# Recognition of a GNAT family N-acetyltransferase by a minibinder

The target was a GNAT family N-acetyltransferase from Actinomycetes.

Target sequence: MDLVVRAAREAELERIGELTAEVYESENLAGPEYVQVLRDARSRWESPGTTLLVAFDDGAEEPEDLLGTVVFAGPGSPWRDLATGDEVEFRMLATADPARGRGVGESLVRACIDRAKRAGATRLVLSTGPQHLAAHRLYDRLGFTRVPERDWRPRSDLDLVLRAYALEL

Starting minibinder sequence: MEEFLKKVKNFDEFLEELRKRLEEALEEGASLEKVRILYMKLYKQYRKEKGLSGFDIELHEKFVEFLREFFKELGFSPEEVR

Predicted starting complex, target first:
Amino acid sequence: MDLVVRAAREAELERIGELTAEVYESENLAGPEYVQVLRDARSRWESPGTTLLVAFDDGAEEPEDLLGTVVFAGPGSPWRDLATGDEVEFRMLATADPARGRGVGESLVRACIDRAKRAGATRLVLSTGPQHLAAHRLYDRLGFTRVPERDWRPRSDLDLVLRAYALEL
Amino acid sequence: MEEFLKKVKNFDEFLEELRKRLEEALEEGASLEKVRILYMKLYKQYRKEKGLSGFDIELHEKFVEFLREFFKELGFSPEEVR
Repeated sequence: MDLVVRAAREAELERIGELTAEVYESENLAGPEYVQVLRDARSRWESPGTTLLVAFDDGAEEPEDLLGTVVFAGPGSPWRDLATGDEVEFRMLATADPARGRGVGESLVRACIDRAKRAGATRLVLSTGPQHLAAHRLYDRLGFTRVPERDWRPRSDLDLVLRAYALEL
Repeated sequence: MEEFLKKVKNFDEFLEELRKRLEEALEEGASLEKVRILYMKLYKQYRKEKGLSGFDIELHEKFVEFLREFFKELGFSPEEVR
């Protein structure tokens, strides 16, 4: 079964938000207020410098067939949390449970790398929770390196430090 | 530029000053790329100047809405600035 990664279509936004929110909530990766931010895919879709990427099986056309999604935060995107200067970032990587083990996450991240190169960025960066063990293994495999000096707390009142990764381009 | 960050009392005032500076840059011939660099730089500096660490949902939502409206008023669709 061939995977297709492409930019999201407007009709898919609600499903993208639902999948992202469901994955992050079910994996205890976001509190209730942030889950609502994750659910609002349209806000990201309409933001400058921001591309939503989606993964489907080749030939699948219904929003409910969505396998995974990621936010590419390019130049000028207000969704860049970690990235500075000539860097770009991806965020909110989410894979549907039935699609796990099929390389969906890898395909989405490789698409982000390709877009980062086309954007002329010096680095592609991300930050992720320490508990995302499969994600850490994926990033290591794809050549990302830890940048511990850039680890950061998304909220001052939580005992959570996001771990920064970078890929030189 | 950094001095105005110390004088603004709240984020709404920051956004008013930001708009003026972005409009001035455009009048002086700045490219869209330069405009993007400028607003991201000033947003980050505002947060640092006000001691804001981490992610503030309400402040971020205002910033996202400001950018969307700013480009819309210049005649861009979201697709054109994506």

All structures and binding outcomes described here were computed, and none was measured.

## The binder's loops and neighboring helices

The first candidate combined R36T+F55I. In the starting design, the initial reference, binder R36 in helix 3 lay against target G76, while loop residue F55 touched target Y34 and shared a backbone hydrogen bond with target P154. Judged against the reference, the predicted hold on the target was far looser. No reliable bound arrangement emerged, and the loss could not be assigned to either substitution.

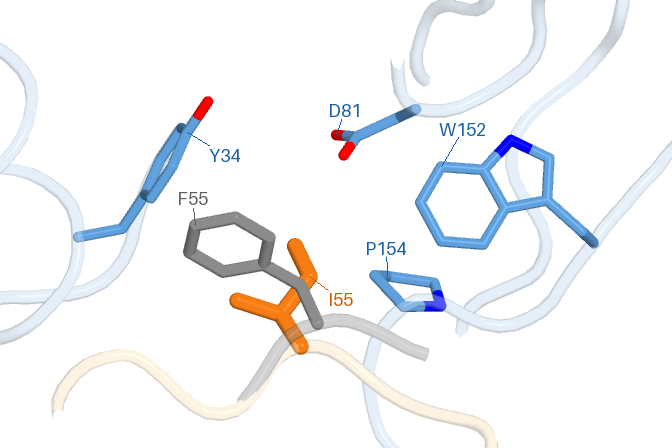
F55I beside target Y34, D81, W152 and P154, with the old side chain gray, the new one orange and target residues blue. Each close-up shows one of several predicted models, with close polar atoms joined by dashes; a bond that most other predictions lack is treated as absent in the text.

P78H replaced a binder loop proline that rested on target E46. The computed verdict was that it destabilized binding. The histidine touched target W45 instead, and binder R82 lost both its packing against W45 and its hydrogen bond to that residue's backbone. The larger ring may have displaced the end of the binder chain.

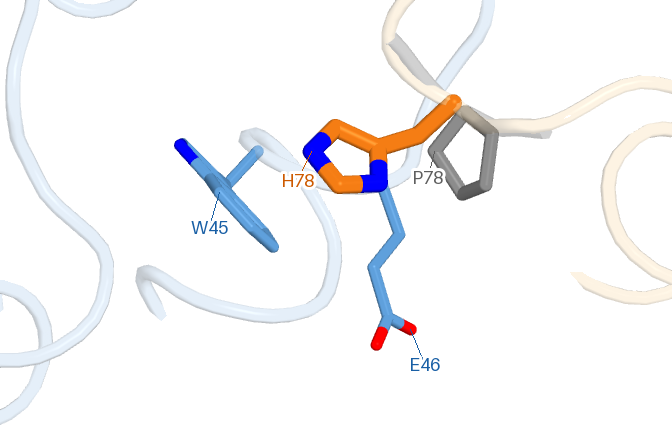
Binder substitution P78H with target W45 and E46.

R82Q changed the binder's terminal arginine, which hydrogen-bonded to the backbone of target W45 and lay across target W45, T50 and T51. With this substitution built in, the binder was predicted to be a looser partner. Glutamine kept the hydrogen bond but not the packing, and a new contact between binder E79 and target W45 did not compensate. Arginine's reach probably mattered.

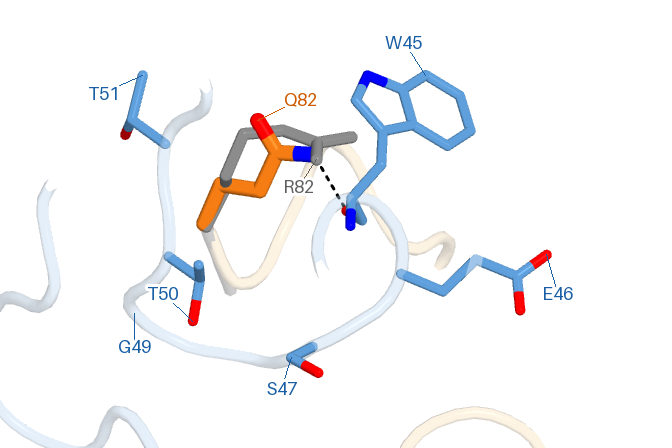
R82Q among target W45, G49, T50 and T51.

H60V, in helix 4, replaced a histidine that hydrogen-bonded to the backbone of target P78 and leaned on target W79. With H60V, modelled binding came out far weaker than for the reference. Valine still touched W79, but its hydrocarbon side chain could not form the hydrogen bond, which suggested that nonpolar contact alone was insufficient here.

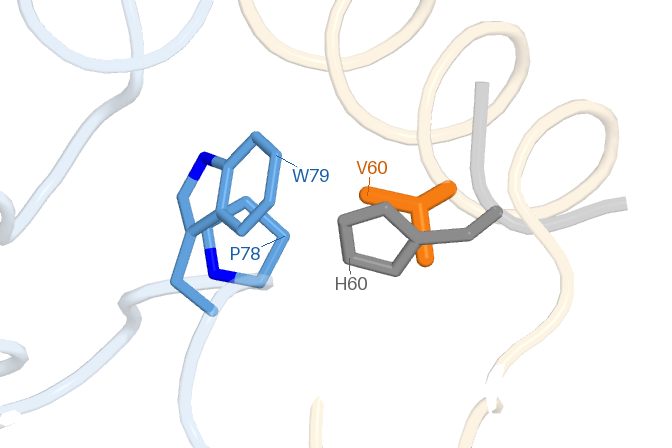
H60V next to target P78 and W79.

## Around target P48 and G76

F71L altered the helix 4 phenylalanine that sat against target P48. The variant was predicted to bind the target worse. Leucine also reached P48, so the pattern of contacts did not explain the difference. Aromatic faces often stack favorably on proline rings, and a branched aliphatic group may have been a poorer match.

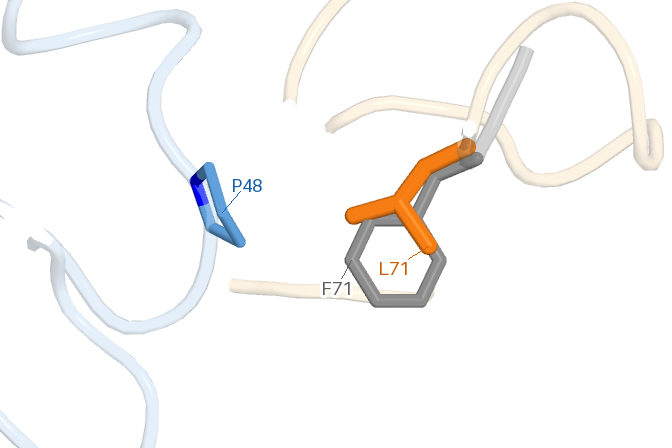
F71L beside target P48.

R36K exchanged one basic side chain for another where helix 3 met target G76. The computed result for binding was a gain over the reference. Lysine retained the G76 contact, and elsewhere binder R82 acquired a hydrogen bond to the backbone of target T50. The slimmer side chain may have let the binder settle more favorably. R36K was carried forward, and this candidate became the reference.

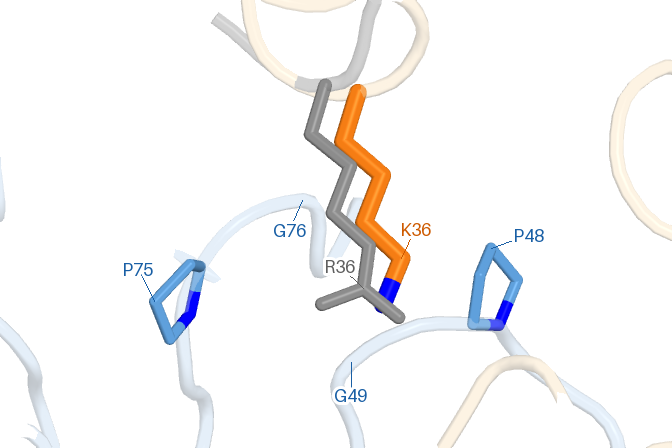
R36K with target P48, G49, P75 and G76.

Y39G removed a helix 3 tyrosine that covered target G76 and hydrogen-bonded to its backbone. Relative to the new reference, the variant's modelled grip was much looser. The binder could no longer be placed with confidence. Glycine offered neither ring nor hydroxyl, and its flexibility may also have weakened the helix.

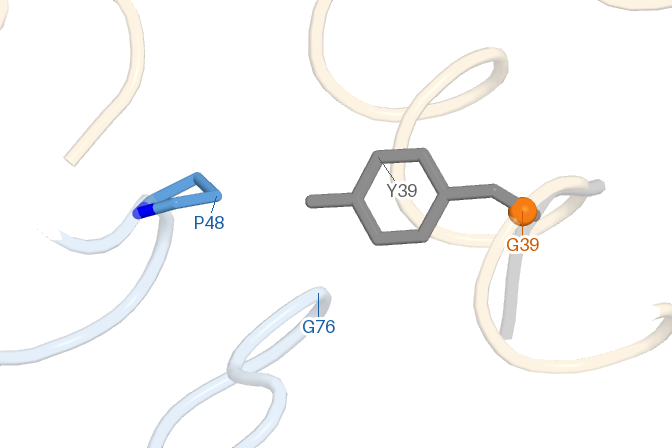
Y39G laid onto the reference pose, with target P48 and G76.

E61P+F71Q changed two helix 4 residues: E61 only grazed target V37, whereas F71 contacted target P48. The pair was predicted to be strongly destabilizing for binding, and the bound geometry was uncertain. Proline could have disrupted the helix, and glutamine put a polar amide in place of an aromatic ring, but their shares of the loss were unresolved.

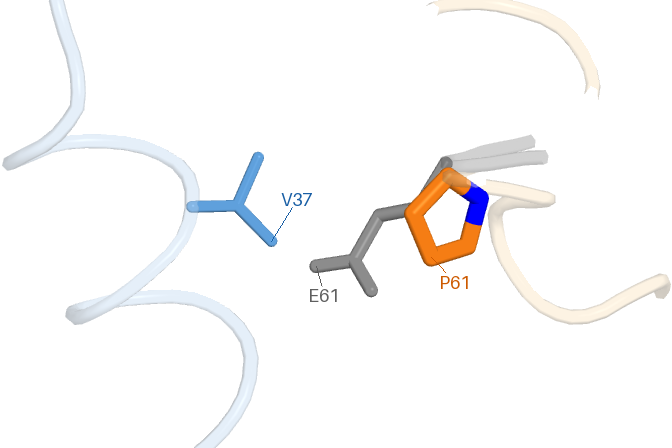
E61P superimposed on the reference pose, near target V37.

## Helices 3 and 4 across the target surface

R68M replaced a helix 4 arginine that, in the reference, lay along target E46 and formed a salt bridge with it. Carrying methionine, the binder was expected to be a looser partner. Contact with E46 survived without the salt bridge, and binder K44 came close to the similarly charged target R80. Losing an attraction while gaining a repulsion plausibly accounted for the result.

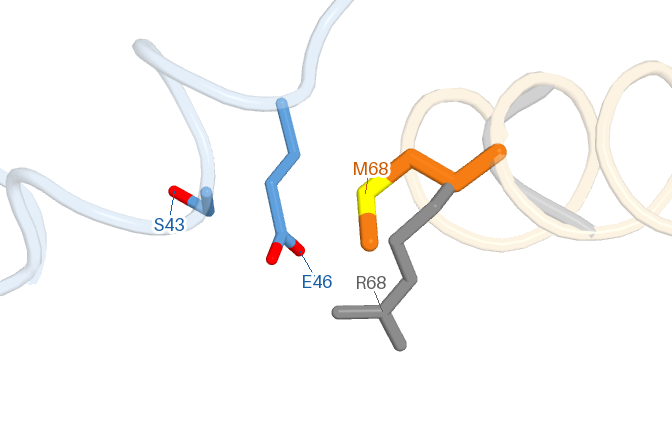
R68M beside target S43 and E46.

M40K+I57L involved both helices. Binder M40 had covered target G76, S77 and P78, and binder I57 had nestled against target E33, Y34 and V37. With these substitutions, predicted binding came out far weaker than for the reference. No dependable complex was obtained. Burying a lysine charge may have been costly, although the altered branching at position 57 could also have contributed.

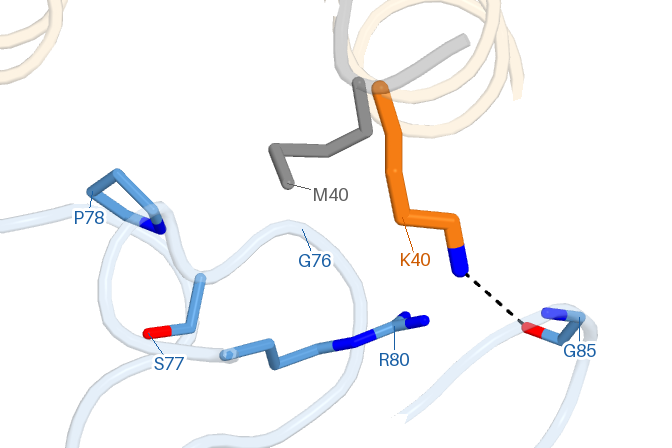
M40K among target G76, S77, P78 and R80.

M40Q+I57A changed the same binder positions, one facing the target's G76 to P78 loop and the other its helical E33, Y34 and V37. This variant was computed to bind much worse. Glutamine touched G76 and hydrogen-bonded to its backbone and to target R80, but left S77 and P78, while alanine made no consistent contact. The new hydrogen bonds apparently did not repay the packing lost across both sites.

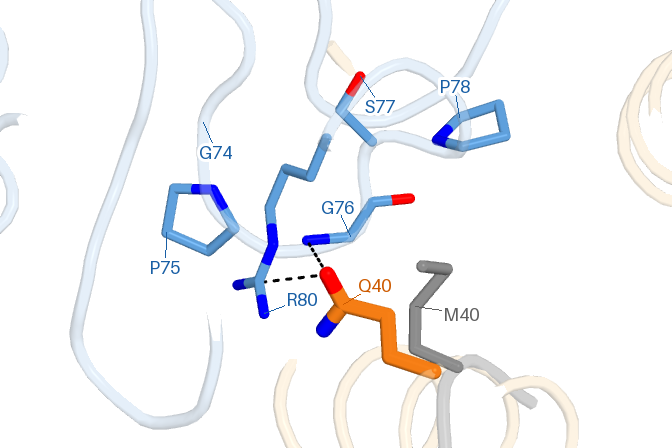
M40Q with target G76, S77, P78 and R80.

R68K+P78A altered two binder residues that contacted target E46, the arginine also through a salt bridge. The predicted result was approximate parity with the reference, which was retained. Both replacements still touched E46, and lysine preserved the salt bridge. Keeping the same interactions probably explained the tolerance, although opposing effects could have cancelled.

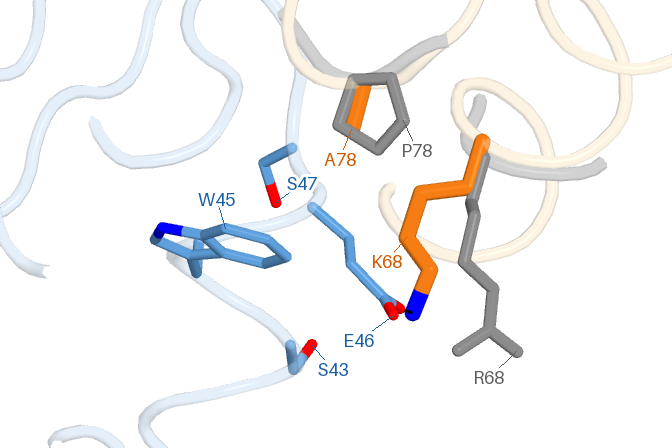
Binder substitutions R68K+P78A beside target S43, W45, E46 and S47.

H60D+L67I lay within helix 4. Binder H60 had engaged target W79 and the backbone of target P78, while L67 spanned target P48 and P78. Against the reference, the computed hold was far looser, with no trustworthy placement of the binder. A charged aspartate could not donate a hydrogen bond to a backbone carbonyl, a possible parallel with H60V, but the effect of L67I was not separated.

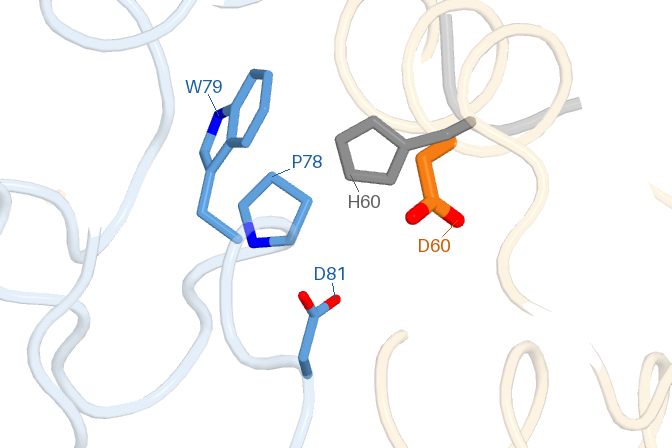
H60D laid onto the reference pose, with target P78, W79 and D81.

## Helix 4 and the surface around target E46

R68L put leucine in place of the arginine paired with target E46. The substitution was predicted to destabilize binding. Leucine touched E46 without a salt bridge, and binder R82 ceased to lie against target W45. As with methionine, the charge pair seemed to have been surrendered with no favorable new contact in exchange.

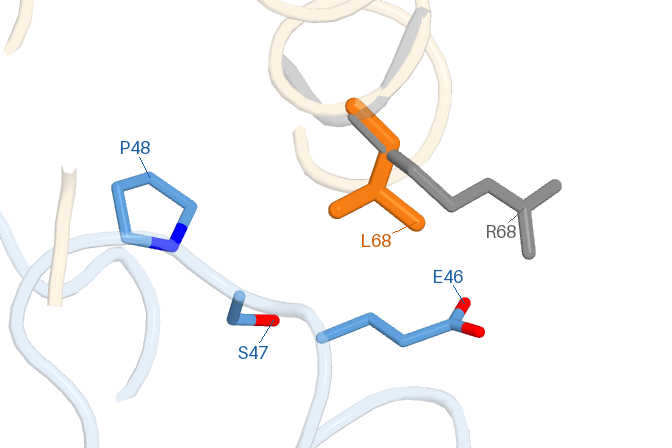
R68L near target E46, S47 and P48.

K36N+V64W changed the binder lysine beside target G76 and the helix 4 valine seated on target P78 and W79. With both installed, the binder was expected to be a far looser partner. Its position on the target was poorly defined. Tryptophan may have been too bulky for the valine's site, or asparagine too short to replace lysine, and neither was tested alone.

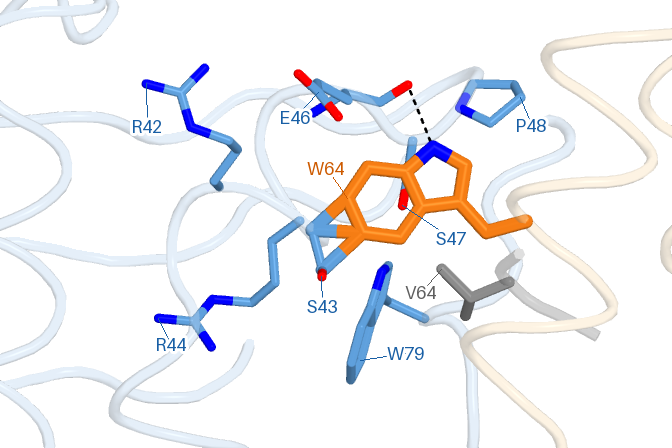
V64W amid target S43, E46, P48 and W79.

L67I+P78D replaced the binder leucine that bridged target P48 and P78, together with the binder's own P78, which touched target E46. Modelled binding came out much weaker than for the reference, and no convincing arrangement was found. Aspartate might have repelled E46, while isoleucine, branched close to the backbone, might have fitted poorly between the target prolines.

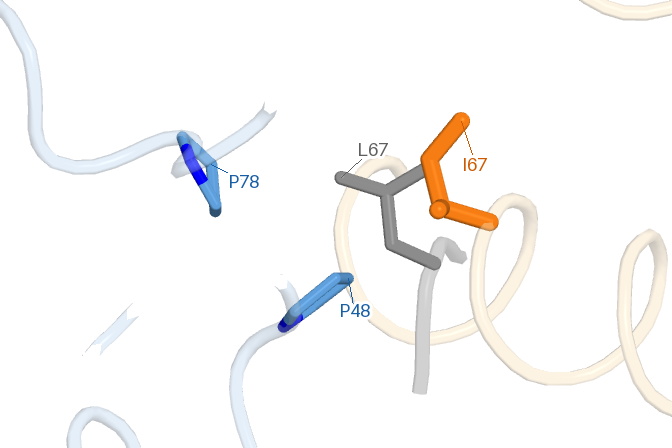
L67I with target P48 and P78.

R68I+V81T changed the salt-bridge partner of target E46 and a binder loop valine that touched target P48 and shared a backbone hydrogen bond with target G49. The variant was predicted to bind better, and both substitutions were kept. Isoleucine lacked the salt bridge but contacted target S43 as well as E46. Threonine preserved the valine's contacts, while binder R82 lost its packing against target W45. Reaching S43 may have distinguished isoleucine from methionine and leucine, but V81T could equally have supplied the gain.

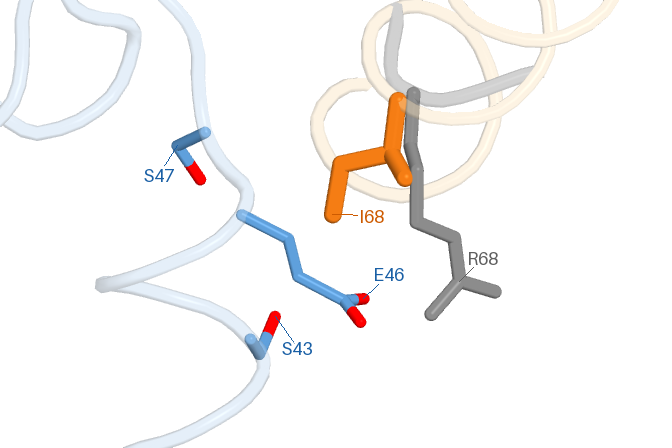
R68I beside target S43, E46 and S47.

## The assembled interface

The best design carried R36K+R68I+V81T. Its interface was modelled with confidence, and its predicted binding was far better than that of the starting design.

Final sequence: MEEFLKKVKNFDEFLEELRKRLEEALEEGASLEKVKILYMKLYKQYRKEKGLSGFDIELHEKFVEFLIEFFKELGFSPEETR

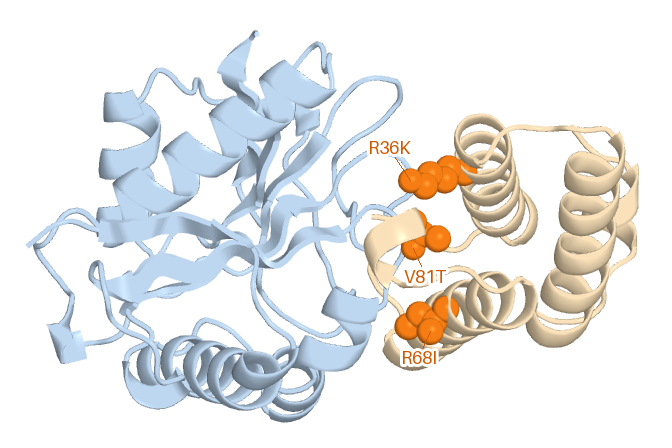
The final complex, with the target pale blue, the binder pale orange and side chains that differ from the start as orange spheres.

The predictions favored a binder that covered the target's loop prolines, P48 and P78, with nonpolar side chains. Binder M40, F63, V64, L67 and F71 provided this cover, with phenylalanine preferred to leucine at position 71, and F55 and I57 extended it toward target Y34. Much of the support for this arrangement came from paired substitutions, and F63 was never varied.

They also favored hydrogen bonds to the target's backbone. Single substitutions pointed most clearly to binder Y39 and H60, each combining a ring with a hydrogen-bonding group, and to the long R82 side chain, which added packing against target T50 and T51. Lysine was preferred to arginine at binder position 36. At position 68, the better candidates had either a positive charge facing target E46 or isoleucine accompanied by T81.

The predictions disfavored stripping the hydrogen-bonding rings from binder positions 39 and 60, shortening R82, placing histidine at binder position 78, and giving up the E46 salt bridge without compensation. More tentatively, the paired substitutions argued against proline within helix 4 and against charged, polar or oversized side chains in the nonpolar cover.